The target is a putative sterol carrier protein from Desulfallaceae.

Target sequence: MSLQELMTGLQTKLDADPSKMAGITATYQFKMSGDGGGDYHVVITDGEARLNRGVADNPSITISMDAADFKDLVAGKIDAMSAFITRKLKIDGDISLAMRLHALLG

Starting binder sequence: SEESEEALRLLEEAIFRFYNLVKEVLEEEEKGDKEEEEEARERAKRAYREMKKEARRYLEERKRNGEEVSEEMLQRIIRSGIKRVAELA

Modelled complex:
Amino acid sequence: MSLQELMTGLQTKLDADPSKMAGITATYQFKMSGDGGGDYHVVITDGEARLNRGVADNPSITISMDAADFKDLVAGKIDAMSAFITRKLKIDGDISLAMRLHALLG
Amino acid sequence: SEESEEALRLLEEAIFRFYNLVKEVLEEEEKGDKEEEEEARERAKRAYREMKKEARRYLEERKRNGEEVSEEMLQRIIRSGIKRVAELA
């Protein structure tokens, strides 16, 4: 499964249940490294999410991870909080948005 | 029940501790203090395990009181708790 397919799947899940991000207006930047990596950002406007390729001008939070590890994260093979505390997942930006990452991915 | 209320209180305290430790990791990382960051990370790892343990206890108490419980309910309770703590910060 490609990174683009994973990100599109996340968009579909968020479209199906906008309450997951209700009350949130933010831009989540994803910077995925290694083979199969790439940059994507998700613009959330009061719970409605839109996926975009590339780097946003002023993201609220940047999430960096090896693309292979990100695939494992989305598949549920590794846990987001465990990935953060073991340094597989790097976070830069708004801490409160970082703490909501599991709602975005799950 | 009194047992369910106590289990929920303990779970909420564990969520609060975990959130603040993750916040500390992020703050120490931003400052570049690698020793403090590593110590905060180890504390966050322990707090995460404790939070999951308390969440499981809470679900068991609700089940003992005849309530239907699920892993999805557990996840919603944890996510709700983290969101509330984040909004207070």

All structures and binding outcomes here are computed, not measured.

The first candidate is A44K, in the binder's second helix, where the small alanine just grazes the target's I85. With A44K in place, the binder is predicted to bind far worse than the starting design. It can no longer be placed reliably on the target. Lysine is long and charged, and probably finds too little room beside the nonpolar I85.

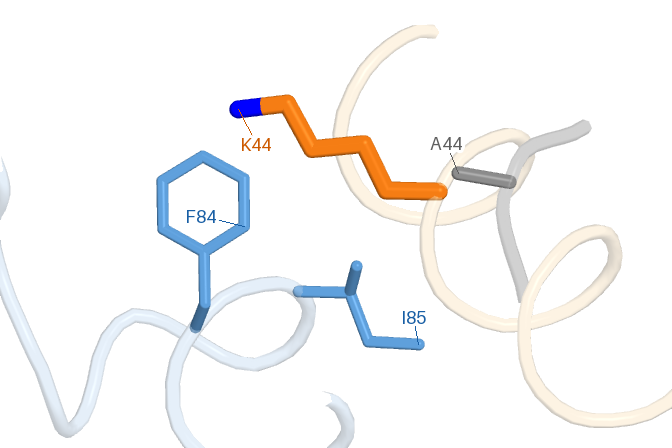
A44K laid onto the earlier design's pose, with the old side chain in gray, the new one in orange and the target's F84 and I85 in blue. In every panel, a dashed line is a polar contact in that particular model; the discussion ignores those that don't recur across predictions.

K83E reverses a charge in the third helix, where the lysine rests against the target's R100, also positive. The mutation is predicted to leave binding about as it is. E83 keeps the contact and forms a salt bridge with R100, but the pairing may be worth little where water competes for both charges. The starting design is retained.

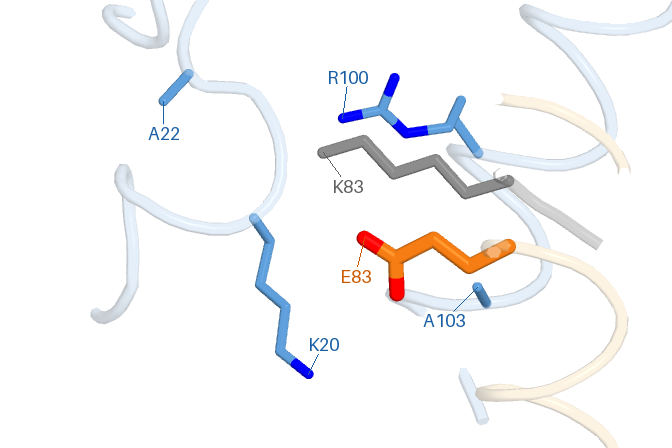
K83E with the target's K20, A22, R100 and A103.

A44H puts a ring in place of the alanine that lightly touches the target's I85. On this prediction, A44H would make binding far weaker. No dependable bound arrangement emerges. Histidine is mostly neutral yet fares like lysine, which suggests that bulk is the difficulty at this position.

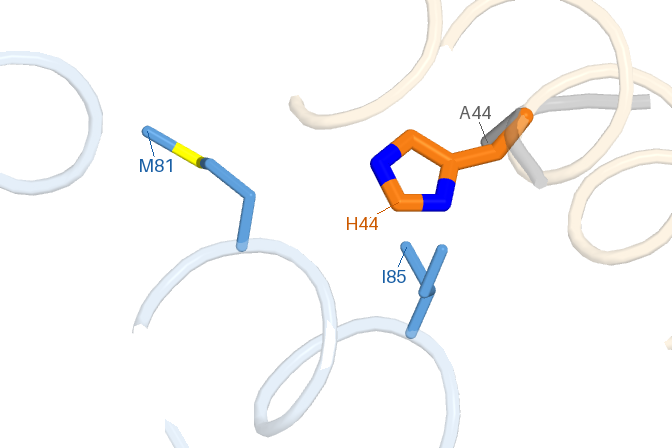
A44H laid onto the earlier design's pose, beside the target's M81 and I85.

V22N changes a first-helix valine that lies against the target's F84. With asparagine there, the binder is expected to bind worse. Its position on the target becomes uncertain. The side chains are similar in size, so the likely cost is a polar amide facing an aromatic ring that cannot replace its hydrogen bonds to water.

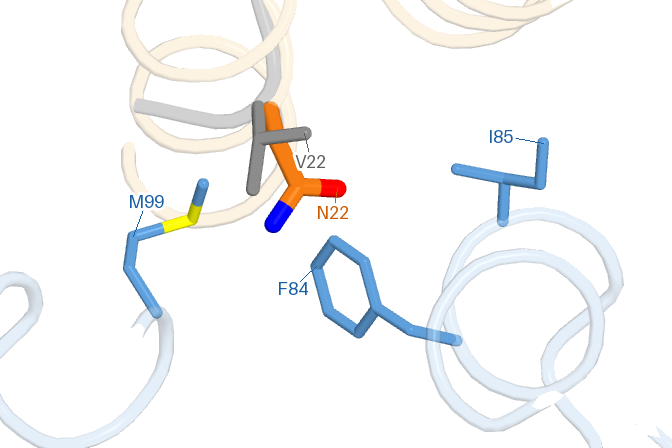
V22N laid onto the earlier design's pose, with the target's F84, I85 and M99.

E38A removes a second-helix carboxylate that forms a salt bridge with the target's R87. This leaves predicted binding essentially unchanged, and the mutation is not kept. A38 only brushes R87, while the binder's R79 gains a contact with the target's G106. The binder's E37 also pairs with R87 and may cover for the missing bridge.

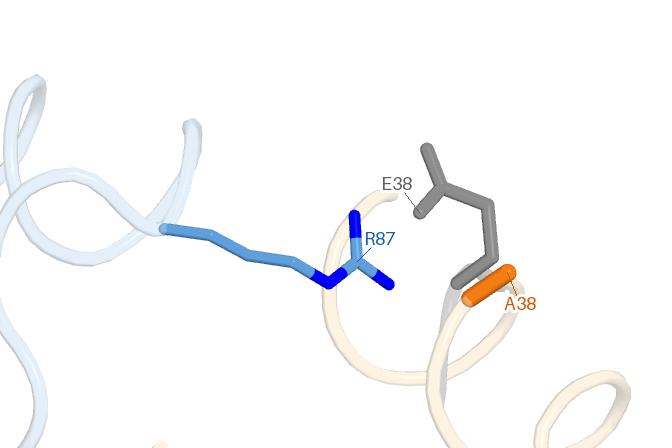
E38A beside the target's R87.

R79S shortens a third-helix arginine that leans on the target's A103. By this prediction, R79S would make binding stronger. The serine scarcely reaches A103, so added contact does not explain the gain. Removing a long, flexible, charged side chain from beside a nonpolar residue may lower the cost of association. The R79S binder becomes the best design so far.

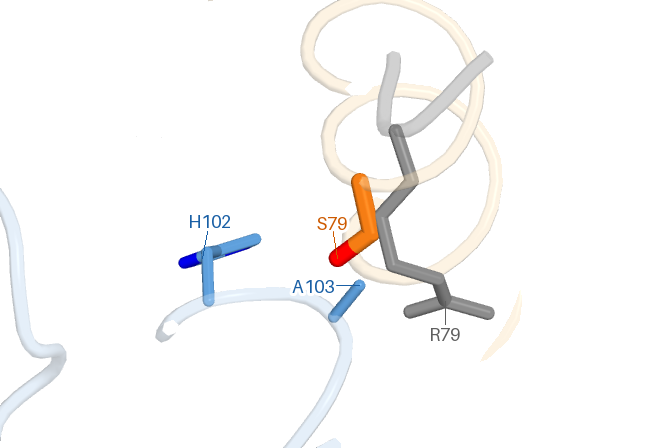
R79S with the target's H102 and A103.

K83A, made with S79 in place, trims the third-helix lysine whose charge sits near the target's R100. With this mutation, the binder is predicted to bind about as well as the best design so far. A83 makes only glancing contact with R100. Neither reversing nor removing the charge matters much, so any repulsion here is probably mild. K83 stays.

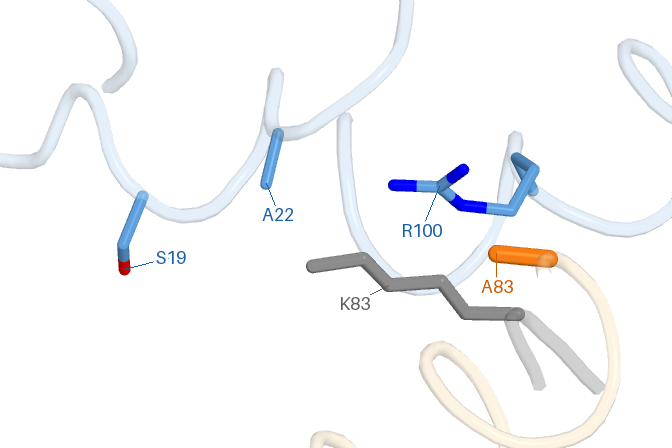
K83A with the target's S19, A22 and R100.

Y19E replaces a first-helix tyrosine that rests on the target's I95 and M99. The mutation leaves modelled binding roughly where it was. E19 still meets M99, but the binder shifts: its V22 gains the target's M81 and its Y48 the target's S82, while its F18 loses M99 and its V22 and K23 lose I95. These gains and losses may cancel, and Y19 is retained.

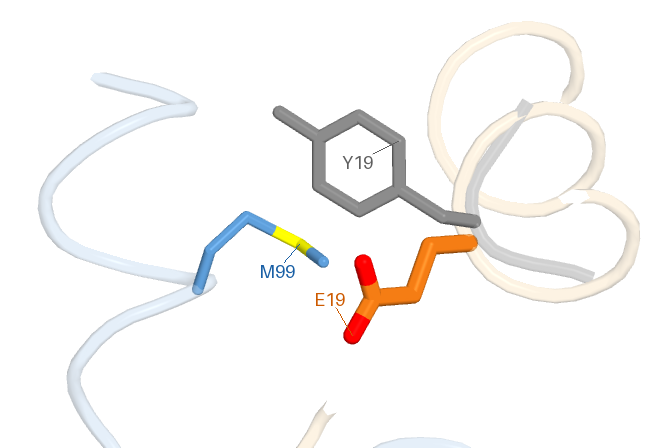
Y19E near the target's M99, with the old binder laid onto the new pose.

Y19F takes only the hydroxyl from that tyrosine, leaving the ring that meets the target's I95 and M99. On this prediction, Y19F would weaken binding. F19 contacts the target's M81 and M99 and no longer I95, and the binder's F18 loses M99. Since glutamate is tolerated, a polar group may be useful here, though the contacts do not settle the matter.

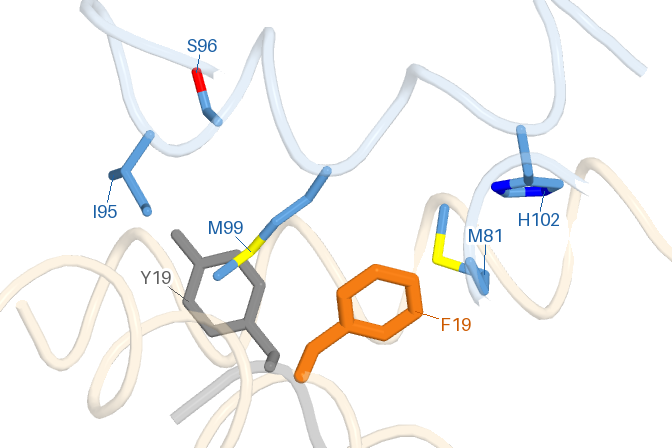
Y19F among the target's M81, I95, S96, M99 and H102.

V25Y enlarges a first-helix valine that sits against the target's F84. With V25Y in place, the binder is expected to bind far worse. The modelled complex is too uncertain to assign contacts. A tyrosine ring probably overfills the space beside F84 and holds the helix away from the target.

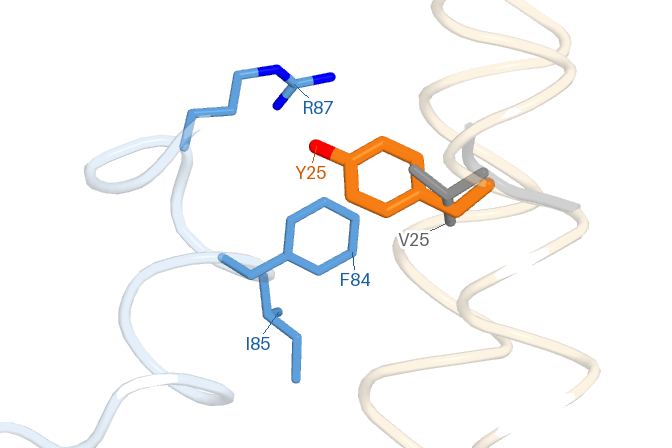
V25Y laid onto the earlier design's pose, with the target's F84, I85 and R87.

R41K changes a second-helix arginine that hydrogen-bonds to the backbone of the target's F84 and I85 and lies along the target's R87 despite their like charges. The mutation is predicted to weaken binding greatly. The binder has no well-defined placement. Positive charge alone appears insufficient, perhaps because lysine's amine cannot reproduce the reach and hydrogen-bond geometry of the flat guanidinium group.

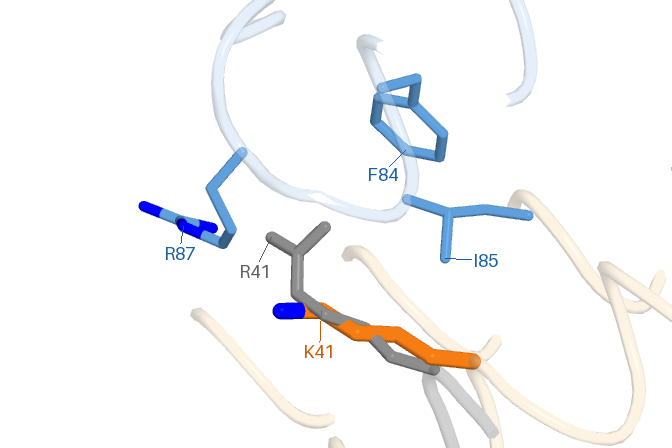
R41K with the target's F84, I85 and R87.

R41Q puts a neutral amide in place of the same arginine, which bonds to the target's backbone at F84 and I85. As modelled, R41Q would make binding far weaker. Again the complex cannot be predicted with confidence. Glutamine donates hydrogen bonds and avoids the like charge near the target's R87, but is probably too short to reach the same backbone oxygens.

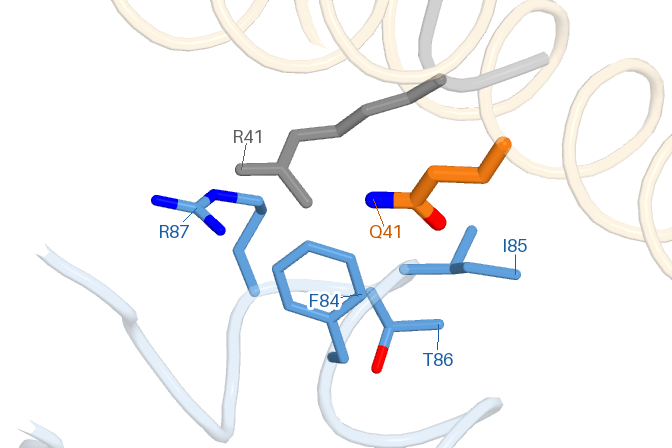
R41Q with the target's F84, I85, T86 and R87.

R41L swaps that arginine, with its backbone hydrogen bonds and its contact with the target's R87, for a purely nonpolar side chain. With leucine there, the binder is predicted to bind far worse. No reliable pose results. Positive, polar and nonpolar replacements all do badly, pointing to a need for arginine's particular combination of length and hydrogen bonding.

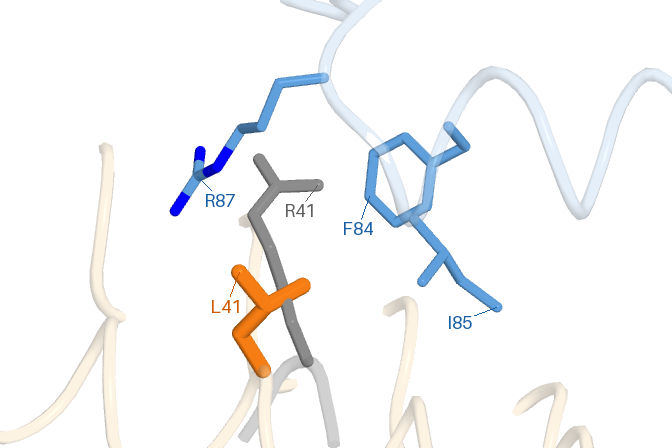
R41L beside the target's F84, I85 and R87.

E37D shortens by one methylene a second-helix glutamate that forms a salt bridge with the target's R87. The mutation weakens predicted binding. D37 keeps the bridge, while the binder's F18 loses contact with the target's M99. Holding R87 with a shorter side chain may strain the fit elsewhere, although the contacts give no clear cause.

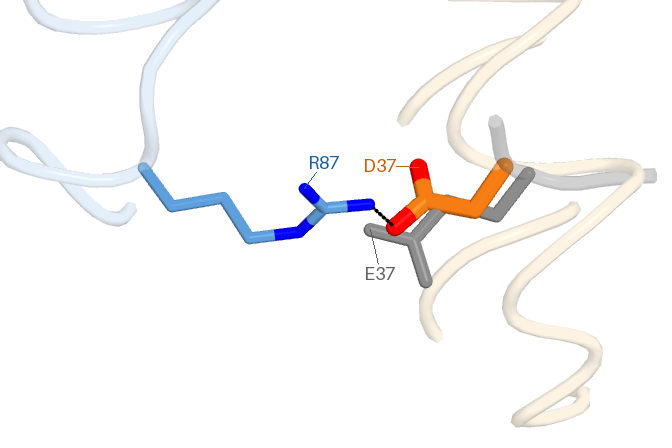
E37D beside the target's R87.

F18L replaces a first-helix phenylalanine that touches the target's M81 and M99. On this prediction, F18L would make binding far stronger. L18 keeps only M81, and the binder settles into a different pose. Its Y19 and V22 gain M81 and its K23 gains M99, while its V22 and K23 leave the target's I95 and its Y48 leaves M81. The smaller leucine plausibly lets the helix seat better against the flexible methionines. F18L/R79S is now the best design so far.

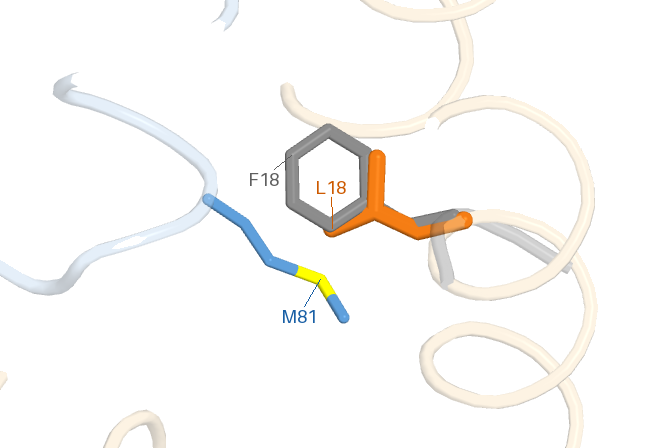
F18L at the target's M81, with the old binder laid onto the new pose.

L26V shortens a first-helix leucine nestled among the target's F84, I91 and I95. With L26V in place, the binder is expected to bind far worse. V26 keeps F84 and I95 but misses I91, and the pose moves. The binder's K23 loses the target's M99 and its E27 and E30 lose I95, while its V22, Y48 and I82 pick up contacts. Leucine's reach seems necessary to fill this hydrophobic patch.

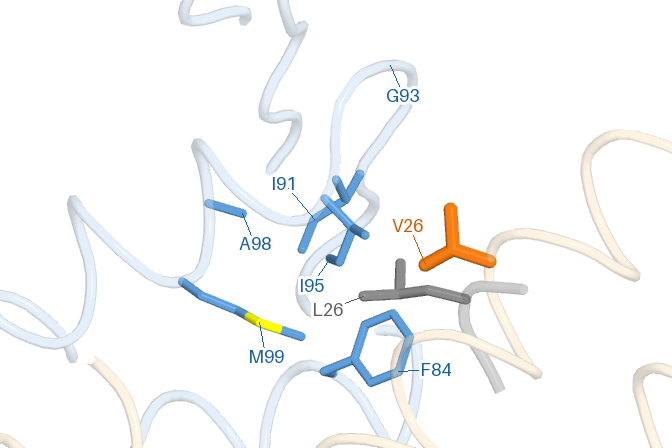
L26V among the target's F84, I91, I95, A98 and M99.

E30L gives a nonpolar side chain to the first-helix position where glutamate lies against the target's I95. The mutation is predicted to leave binding much the same. L30 also touches I95, and the binder's V22 loses the target's M99. Glutamate's methylenes may already supply what contact this spot offers, and E30 stays.

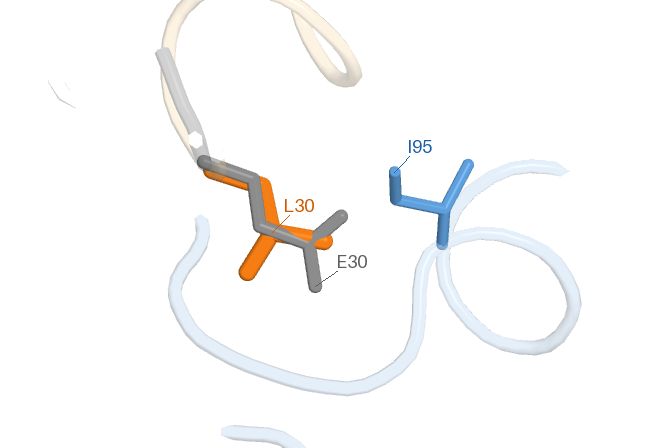
E30L beside the target's I95.

Y19W enlarges the first-helix tyrosine, which in the best design so far rests on the target's M81 and M99. By this prediction, Y19W would strengthen binding. W19 has the same partners. Its broader ring may cover the methionines more fully, while the indole NH preserves a polar group, something tyrosine and glutamate have and phenylalanine lacks. F18L/Y19W/R79S is carried forward.

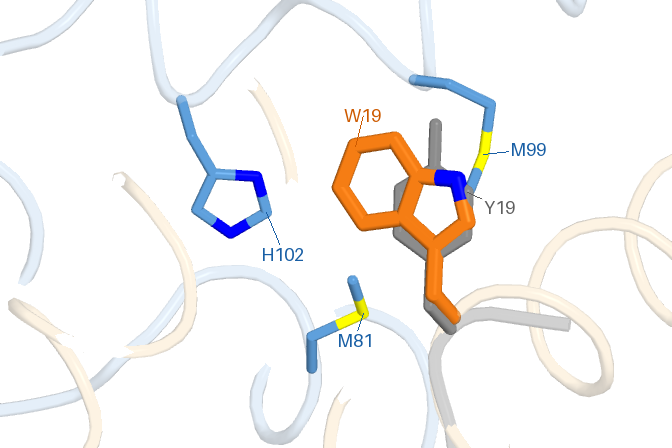
Y19W with the target's M81, M99 and H102.

I82S puts a small polar residue in place of a third-helix isoleucine that contacts the target's D79 and M81. With I82S in place, the binder is predicted to bind far worse. The pose changes, and S82 merely skims the target's M99 and H102. The binder's V85 gains M99, but its V22, K23 and E27 lose the target's I85, M99 and I95, respectively. Isoleucine's nonpolar bulk probably braces the binder against M81 and helps keep the first helix seated.

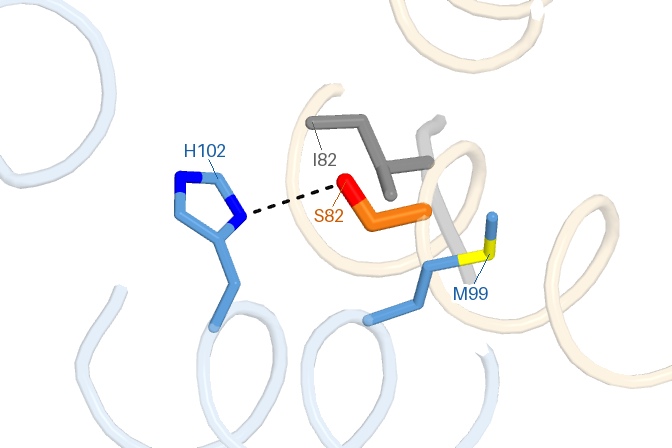
I82S near the target's M99 and H102, with the old binder laid onto the new pose.

The best design overall is F18L/Y19W/R79S, which has a confidently modelled interface and is predicted to bind far better than the starting design.

Final binder sequence: SEESEEALRLLEEAIFRLWNLVKEVLEEEEKGDKEEEEEARERAKRAYREMKKEARRYLEERKRNGEEVSEEMLQRIISSGIKRVAELA

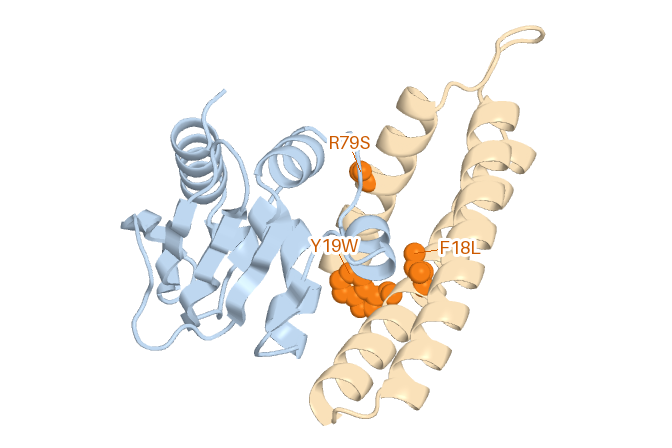
The whole final complex, with the target in pale blue, the binder in pale orange and the side chains changed by F18L/Y19W/R79S as orange spheres.

The predictions favor a binder that covers the target's hydrophobic M81, F84, I85, I91, I95 and M99 with closely sized side chains. On the binder's first helix, that means leucine at 18 and tryptophan at 19 against the methionines, compact valines at 22 and 25 against F84, and leucine at 26 to reach I91. On the second helix, they favor a small residue at 44, arginine at 41 to bond with the target's backbone, and glutamate over aspartate at 37 to pair with the target's R87. On the third, they favor nonpolar bulk at 82 and serine over arginine at 79. The binder's Y48 and Q75 hydrogen-bond to the target's D79 in the final model, but their contribution is untested.

The changes tried at binder positions 30, 38 and 83 make little predicted difference, even when a salt bridge is made or lost. The predictions argue against adding bulk at 25 or 44, placing polar residues at 22 or 82, shortening 26 or 37, using phenylalanine at 18 or 19, and replacing R41.